Nanobody designs against a transcriptional regulator from Corynebacterium matruchotii

Target, a transcriptional regulator from Corynebacterium matruchotii (possibly one domain of it): MSTREWFTNLPGSPSIKWAAETSGVDRDTISRQLKHDQLSAEIVIKLCQALGKSPVDGLVKTGHIVPEDFNGAGIIGALQRATNQQIITEAGRRMENGKTI

Starting nanobody, numbered sequentially from its first residue: QVQLQESGGGLVQPGGSLRLSCAASGSISSYNTLGWYRQDPGKGRELVALITSSGRTIYAGSVKGRFTISRDNAKNTVYLEMSSLKPEDTAVYYCNAYRGSIFSPGENFWGQGTQVTVSS

Structure prediction before any mutation:
């Protein structure tokens, strides 16, 4: 699915104004990213957190995480069992260490 | 497919209280979030309160401490208890149910809305 479709299908179908206020990113930046069918991972995570939605689900649907990013056997199963907080913590650690999510 | 019907809206004075109810036509336990949104004429809907399937709650900053969202799975009903109401809380309030998974698009289901008017 496209990033624009993902944004439109968020809980409550929020506006770009709301997304800017929630993420702390100005409206023009968000509008330009969506025009190019993109949103930065930080924005995706913040929007998901504000809507009680899984950030991992958001990162997958916006193309920041793909199945090939899960190295080793059983990692998909581990993600299915992991809590949202565990996943958010690991994604944040990897972004701080310069790894691509 | 859930159908949602709001009730409990009305006219109230500033500082007053209201309890909104949202009756669902089916089980609410299968939805990822249930929530309340509100809309002024000519504006978009804004988040008021959410409750997740695990019971975690999220509130807009403008209502935190004054509004309480809750759910009763046995009655398939979502509530918004509103206190210390202000004129800026005047809006049409919509109940929302949201369902999605990592493998499917998200779906929003909406009620028809109930008017809350806070005026002296």
């Amino acid at each position: 699915m496209s990033t624009r479709e993902w944004f439109t299908n968020l809980p409550g179908s929020p506006s770009i104004k709301w997304a800017a206020e929630t993420s702390g990113v100005d409206r023009d930046t968000i509008s330009r990213q969506l025009k190019h069918d993109q949103l930065s991972a930080e924005i995706v995570i913040k929007l998901c957190q504000a809507l009680g939605k899984s950030p991992v689900d958001g990162l997958v649907k916006t193309g920041h995480i793909v199945p090939e990013d899960f190295n080793g056997a059983g990692i998909i199963g581990a993600l299915q069992r992991a809590t949202n907080q565990q996943i958010i913590t690991e994604a944040g650690r990897r972004m701080e260490n310069g790894k691509t999510i | 497919q859930v159908q949602l019907q709001e009730s409990g809206g009305g006219l109230v004075q500033p500082g007053g209280s209201l309890r909104l109810s949202c009756a669902a036509s089916g089980s609410i336990s299968s939805y990822n979030t249930l929530g309340w949104y509100r809309q002024d004429p000519g504006k978009g809907r804004e988040l008021v309160a959410l409750i997740t399937s695990s019971g975690r709650t999220i509130y807009a900053g403008s209502v935190k401490g004054r509004f309480t969202i809750s759910r009763d799975n046995a009655k398939n009903t979502v509530y918004l208890e509103m206190s210390s109401l202000k004129p800026e809380d005047t809006a049409v309030y919509y109940c929302n149910a949201y369902r999605g998974s990592i493998f499917s698009p998200g779906e929003n289901f909406w009620g028809q809305g109930t008017q809350v008017t806070v005026s002296s």

Every structure here was modelled, and every verdict on binding comes from computed interface scores, not from experiments.

1. Design 1 made two swaps in the binder's CDR3 loop, Asn96 to Ala and Ile102 to Arg. It was predicted to bind worse than the template, which here was the starting nanobody and in later entries was the best design so far. In the template, Asn96 only brushed the target's Gly12, while Ile102 rested against the target's Val60. The model gave no reliable placement for either new side chain. A charged Arg probably suited nonpolar Val60 less well than Ile did, but the two swaps were not separated. The template stayed as it was.

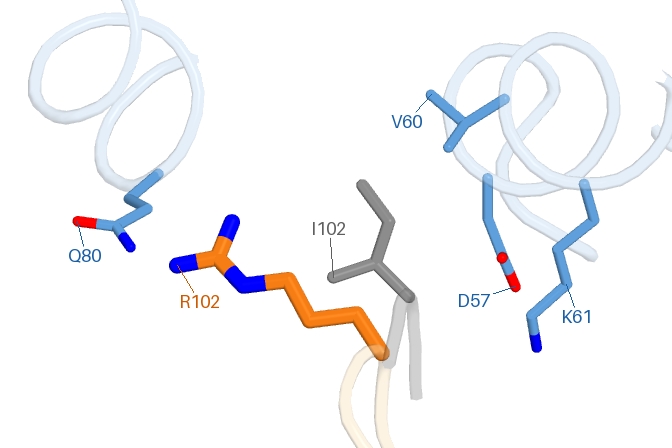
Close-up of Ile102 to Arg, laid onto the earlier design's pose, with the old side chain in gray, the new one in orange and the target's Asp57, Val60, Lys61 and Gln80 in blue. Each close-up shows one of several predicted models, with close polar atoms joined by dashes; the text follows the consensus of the predictions, so the two can differ.

2. Design 2 swapped Leu50 to Met in the binder's CDR2. The calculation disfavored it, and the template was kept. Leu50 had packed against the target's Leu51, one nonpolar side chain against another. Met is also nonpolar and of similar size, and its position could not be modelled with confidence, so the contacts do not explain the loss.

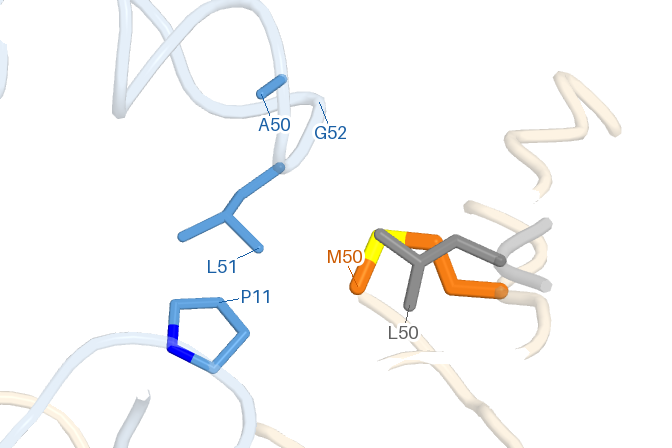
Close-up of Leu50 to Met, with the target's Pro11, Ala50, Leu51 and Gly52.

3. Design 3 combined Thr52 to Ser in CDR2 with Ser101 to Arg in CDR3. Predicted affinity fell, so the template carried on unchanged. Thr52 had made only slight contact with the target's Gly52. Ser101 had mattered through its backbone, which hydrogen-bonded to the target's Lys61. The model could not settle where the new residues sat. One plausible reason is that a long, positive Arg was unwelcome beside a positive Lys, though the Thr52 swap may have contributed.

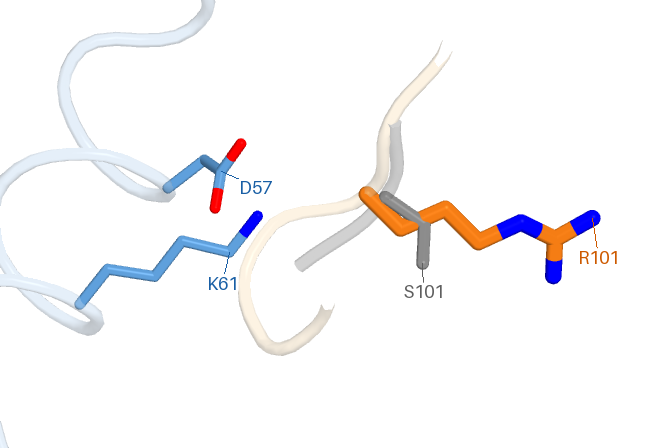
Close-up of Ser101 to Arg, laid onto the earlier design's pose, with the target's Asp57 and Lys61.

4. Design 4 changed two CDR3 residues of the binder, Ile102 to Tyr and Ser104 to Glu. The predicted effect was neutral, and the template was retained. Ile102 had packed on the target's Val60, and the backbone of Ser104 had hydrogen-bonded to the target's Lys61. Neither replacement could be placed reliably. The swaps may each have done little, or one may have offset the other; the contacts do not say which.

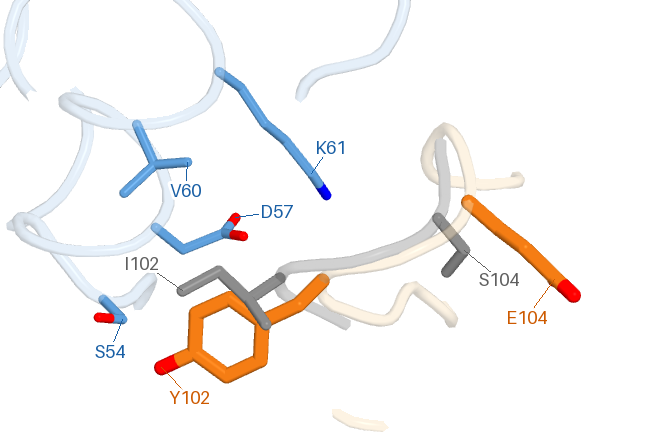
Close-up of Ile102 to Tyr and Ser104 to Glu, with the target's Ser54, Asp57, Val60 and Lys61.

5. Design 5 swapped Tyr98 to Met in CDR3. It was expected to reduce affinity and was not carried forward. The ring of Tyr98 had lain against the target's Leu10 and Pro11. Met is nonpolar but has neither an aromatic ring nor a hydroxyl, and that is the likely cost, although its own contacts could not be modelled dependably.

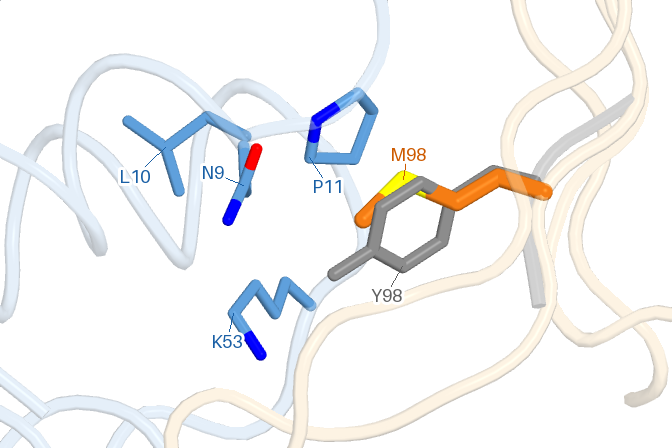
Close-up of Tyr98 to Met, laid onto the earlier design's pose, with the target's Asn9, Leu10, Pro11 and Lys53.

6. Design 6 swapped Ser101 to Tyr, again in CDR3. The calculation disfavored this single change, and the template held. Ser101 had used its backbone to hydrogen-bond the target's Lys61, a contact that any residue could make in principle. The bulk of Tyr may have disturbed the loop around that bond, but no trustworthy placement was available to confirm it.

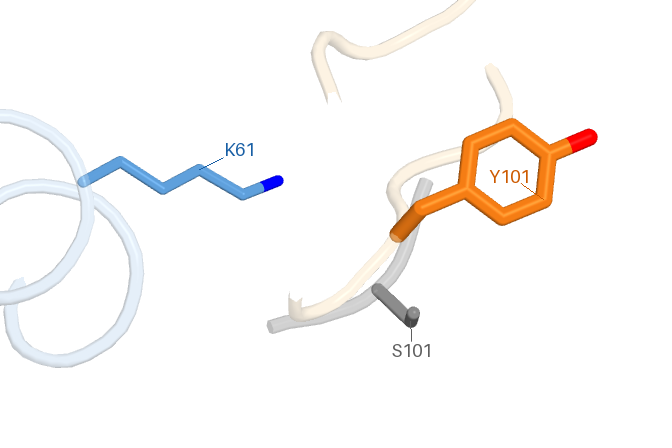
Close-up of Ser101 to Tyr, laid onto the earlier design's pose, with the target's Lys61.

7. Design 7 paired Tyr98 to Asn with Ser101 to Thr, both in CDR3. The pair was predicted to bind worse, leaving the template in place. Before the swaps, Tyr98 had packed on the target's Leu10 and Pro11, and the backbone of Ser101 had bonded to the target's Lys61. Asn is small and polar, with no ring to cover those two nonpolar residues, which probably hurt. The share owed to Thr101 is unknown, and the model was unsure of both new residues.

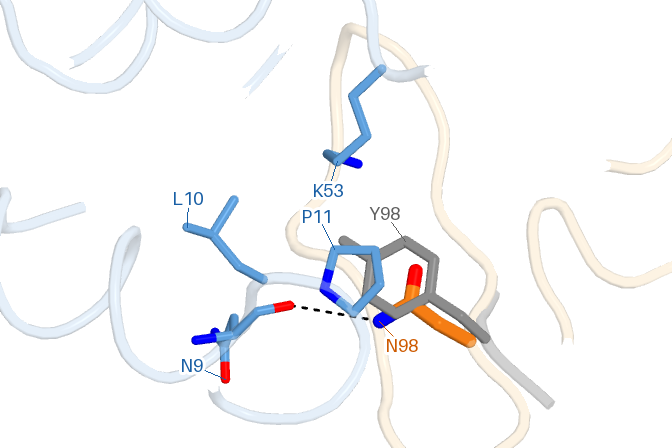
Close-up of Tyr98 to Asn, with the target's Asn9, Leu10, Pro11 and Lys53.

8. Design 8 swapped Gly100 to Glu in CDR3. Predicted affinity rose by a large margin, and this design became the template. Gly100 had made no lasting contact with the target. Glu100 formed a salt bridge with the target's Lys53, which probably outweighed its closeness to the target's Asp57, a like charge. Nearby, Tyr98 gained a hydrogen bond to the backbone of the target's Asn9, and Pro105 now packed on the target's Glu5 and Asn9. In exchange, Ile102 left Val60 and the backbone bond from Ser104 to Lys61 disappeared.

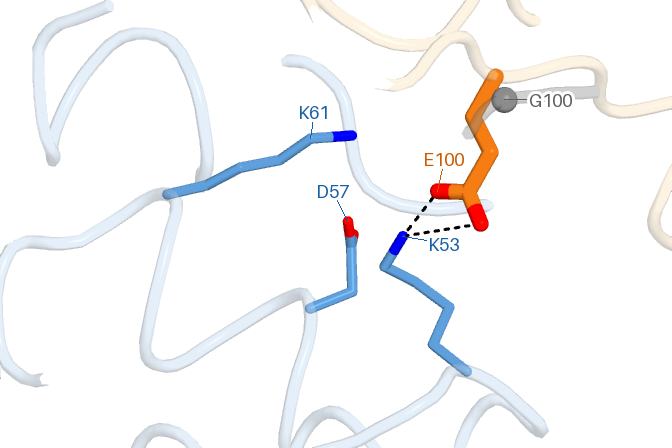
Close-up of Gly100 to Glu, with the target's Lys53, Asp57 and Lys61.

9. Design 9 joined Tyr98 to Lys with Asn108 to Leu in CDR3. It was predicted to bind far worse, and the template remained. Tyr98 had packed on the target's Leu10 and Pro11 and bonded to the backbone of Asn9. The side chain of Asn108 had hydrogen-bonded to the backbone of the target's Leu10 and Gly12 and also to Ser13. In the new model the binder adopted a different pose, and neither Lys98 nor Leu108 held any steady contact. Leu cannot hydrogen-bond through its side chain, and Lys lacks an aromatic ring; either loss could have contributed.

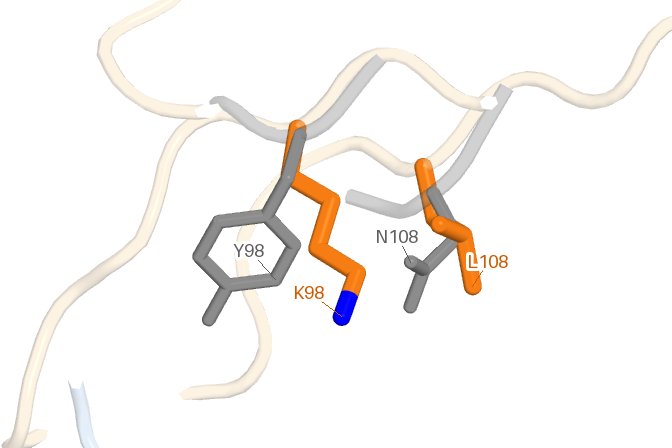
Close-up of Tyr98 to Lys and Asn108 to Leu, with the old binder laid onto the new pose and no target residue close enough to be drawn.

10. Design 10 swapped Glu100 to Gly and Asn108 to Thr, both in CDR3. The predicted effect was strongly negative, so the template was unchanged. Gly100 gave up the negative charge that had paired with the target's Lys53. Thr108 replaced an Asn whose side chain had bonded to the backbone of the target's Leu10 and Gly12. Losing the charge is a likely cause, but this pair alone could not apportion the damage, and the new contacts were not modelled with confidence.

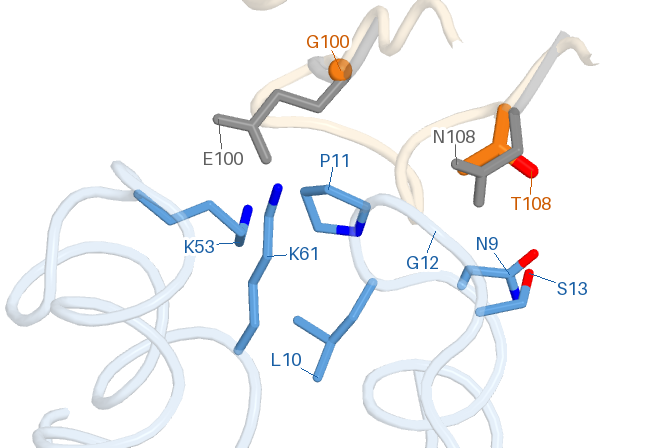
Close-up of Glu100 to Gly and Asn108 to Thr, laid onto the earlier design's pose, with the target's Asn9, Leu10, Pro11, Gly12, Ser13, Lys53 and Lys61.

11. Design 11 swapped Tyr98 to Asp in CDR3. The calculation disfavored it heavily, and the template stood. Asp98 did form a salt bridge with the target's Lys53, yet it gave up Tyr98's packing on the target's Leu10 and Pro11 and its bond to the backbone of Asn9. The pose shifted as well, and the binder's Tyr37 lost its hydrogen bonds to the backbone of Pro11 and Gly12. A small charged side chain probably could not stand in for an aromatic one beside nonpolar residues.

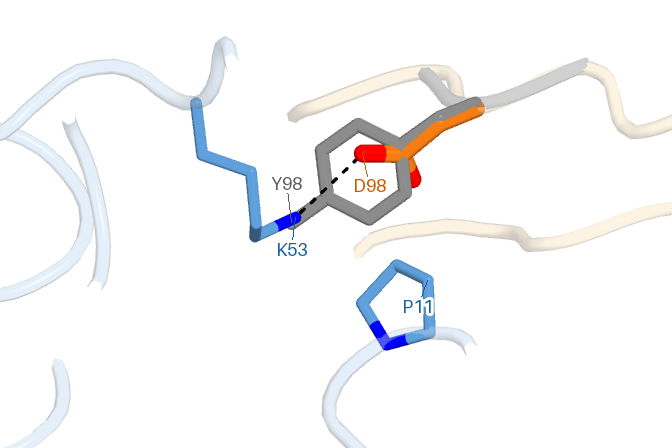
Close-up of Tyr98 to Asp, with the old binder laid onto the new pose and the target's Pro11 and Lys53.

12. Design 12 made neighboring swaps in CDR3, Ser104 to Asp and Pro105 to His. It was expected to enhance affinity and took over as the template. Ser104 had made only light contact with the target's Met1 and Lys61; the backbone of Asp104 hydrogen-bonded to Lys61. His105 kept Pro105's packing on the target's Met1 and Asn9, though not on Glu5. The negative charge of Asp near a positive Lys may have helped, but the gain belongs to the pair.

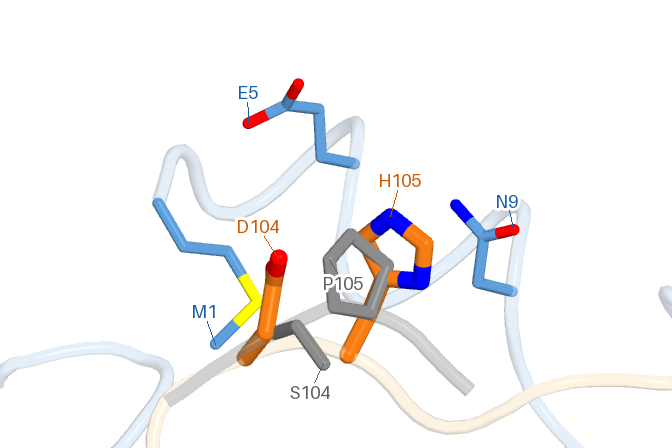
Close-up of Ser104 to Asp and Pro105 to His, with the target's Met1, Glu5 and Asn9.

13. Design 13 combined Leu50 to Met in CDR2 with Glu100 to Val in CDR3. Predicted affinity fell sharply, and the template was kept. Glu100 had by now been bridging two target lysines, Lys53 and Lys61, while Leu50 packed on the target's Leu51. Val has no charge to offer either lysine, which probably accounts for much of the drop. The model could not fix either new residue, and the effect of Met50 was not separated here.

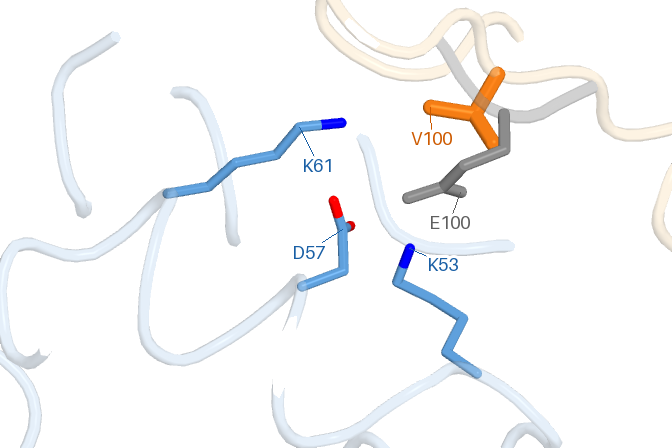
Close-up of Glu100 to Val, with the target's Lys53, Asp57 and Lys61.

14. Design 14 swapped Glu100 to Gly with nothing else altered. It was predicted to bind far worse, and the template stayed. Both salt bridges, to the target's Lys53 and Lys61, were gone, and Gly100 held no steady contact. Tyr98 also lost its bond to the backbone of Asn9, while Ile102 newly packed on the target's Asp57. Removing the negative charge is the simplest explanation, and here no second swap clouds it.

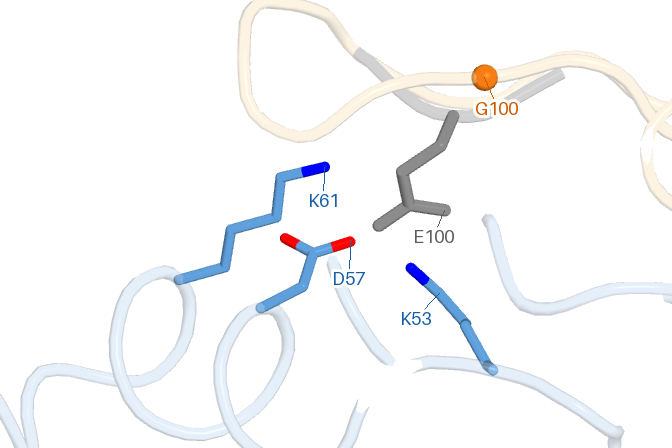
Close-up of Glu100 to Gly, with the target's Lys53, Asp57 and Lys61.

15. Design 15 put together Tyr98 to Leu and Ser101 to Thr in CDR3. The calculation disfavored the pair by a wide margin, so the template went on as before. Leu could in principle still cover the target's Leu10 and Pro11, but it has no hydroxyl to replace Tyr98's hydrogen bond to the backbone of Asn9, and no ring. That may explain part of the loss. Thr101 could also have played a role, and neither residue was placed with certainty.

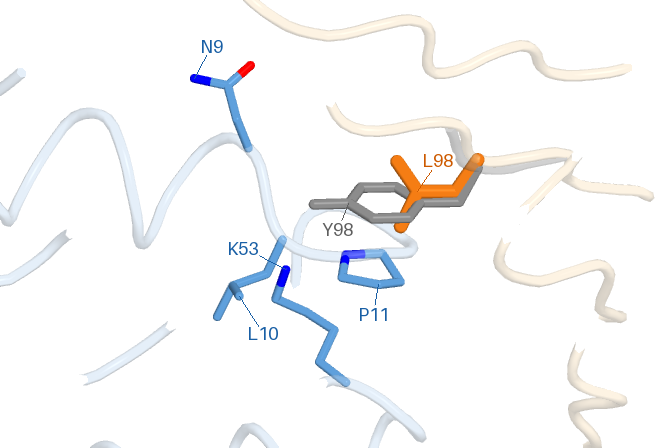
Close-up of Tyr98 to Leu, laid onto the earlier design's pose, with the target's Asn9, Leu10, Pro11 and Lys53.

16. Design 16 swapped Leu50 to Asp in CDR2 and Glu100 to Trp in CDR3. A large reduction in affinity was predicted, and the template was not replaced. Asp50 set a charge against the target's nonpolar Leu51, and Trp100 removed the charge that had paired with Lys53 and Lys61. Both changes looked chemically unfavorable, but their shares cannot be divided, and the new contacts remained uncertain.

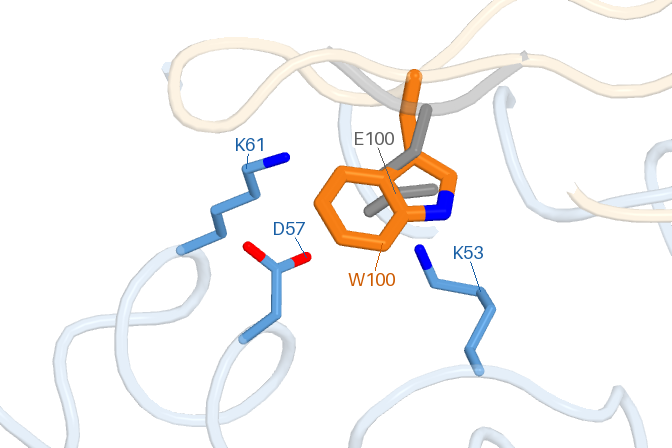
Close-up of Glu100 to Trp, laid onto the earlier design's pose, with the target's Lys53, Asp57 and Lys61.

17. Design 17 swapped Leu50 to Phe in CDR2. It was predicted to bind worse, and the template survived. Phe50 still packed on the target's Leu51, so the local contact was not lost. The pose shifted, however, and two hydrogen bonds vanished elsewhere: Tyr37 to the backbone of Gly12, and Tyr98 to the backbone of Asn9. The larger ring may have pushed the binder out of its earlier position.

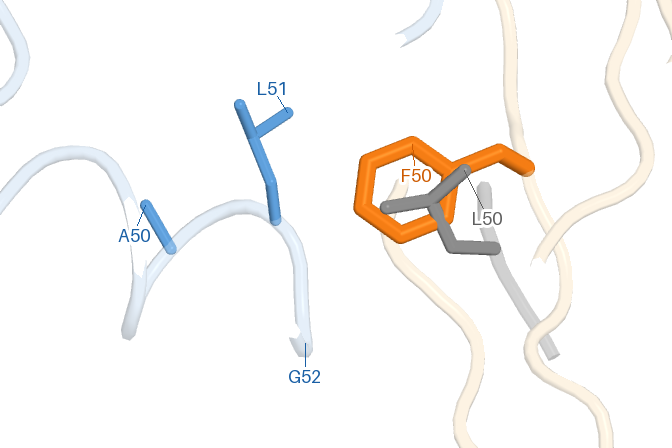
Close-up of Leu50 to Phe, with the target's Ala50, Leu51 and Gly52.

18. Design 18 paired Thr33 to Ile in CDR1 with Ile102 to Lys in CDR3. The calculation favored it, and it became the template. Ile33 made the same light contacts as Thr33, with the target's Pro11, Leu51 and Gly52, and added a slight one with Lys53. Lys102, like Ile102 before it, only grazed the target's Lys61. Elsewhere, the binder's Ile58 now packed on Leu51, and Tyr98 packed on Lys53 but lost its bond to the backbone of Asn9. A more nonpolar residue 33 may suit this area, but the contacts do not clearly explain the gain or assign it to one swap.

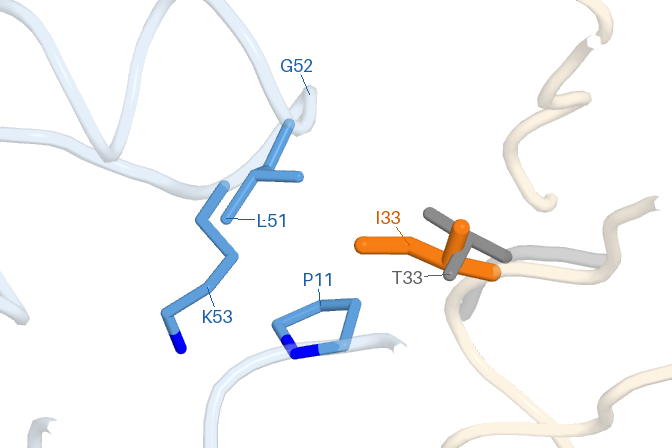
Close-up of Thr33 to Ile, with the target's Pro11, Leu51, Gly52 and Lys53.

Design 18 was the best of the series, with a predicted affinity far above that of the starting nanobody. It carries Ile33, Glu100, Lys102, Asp104 and His105.

Final design: QVQLQESGGGLVQPGGSLRLSCAASGSISSYNILGWYRQDPGKGRELVALITSSGRTIYAGSVKGRFTISRDNAKNTVYLEMSSLKPEDTAVYYCNAYRESKFDHGENFWGQGTQVTVSS

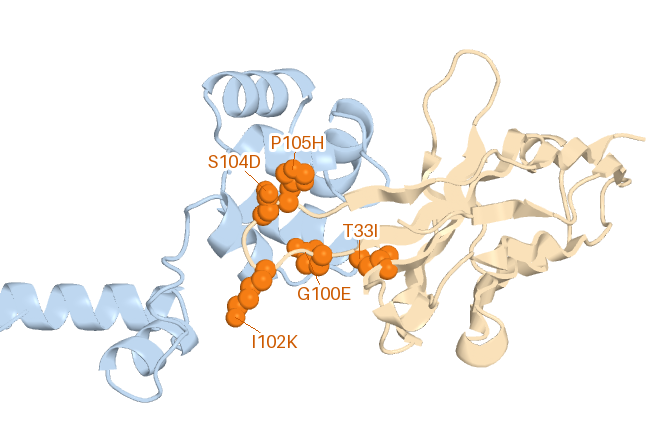
The whole final complex, with the target in pale blue, the binder in pale orange and the side chains that differ from the start shown as orange spheres.

What this target wants from a binder, as far as the predictions go, is first a negative charge at position 100. Glu100 sits between the target's Lys53 and Lys61, and adding it to the starting nanobody gave a large predicted gain. Gly alone reversed that, and Val and Trp, each tested with a second swap, also fared far worse.

Position 98 favors Tyr, which covers the target's Leu10 and Pro11 and can also hydrogen-bond. Met and Asp failed as single swaps; Asn, Lys and Leu failed in pairs. Even a new salt bridge from Asp98 did not make up for losing the aromatic side chain.

Position 50 favors Leu against the target's Leu51. Met and Phe were each predicted to be worse alone, so being nonpolar is not enough, and Asp lost in a pair. Position 101 is best left as a small Ser whose backbone reaches Lys61: Tyr was worse alone, while Arg and Thr were tried only in losing pairs. Asn108, whose side chain bonds to the backbone of Leu10 and Gly12, also seems worth keeping, though Leu and Thr were never tested there by themselves.

Asp104 with His105, and Ile33 with Lys102, are favored as pairs, and their separate contributions remain open. Position 102 looks tolerant but dependent on its surroundings: Arg lost in one pair, Tyr was neutral in another and Lys was part of a gain. The predictions therefore favor keeping Glu100, Tyr98 and Leu50 fixed, and testing the paired swaps one at a time.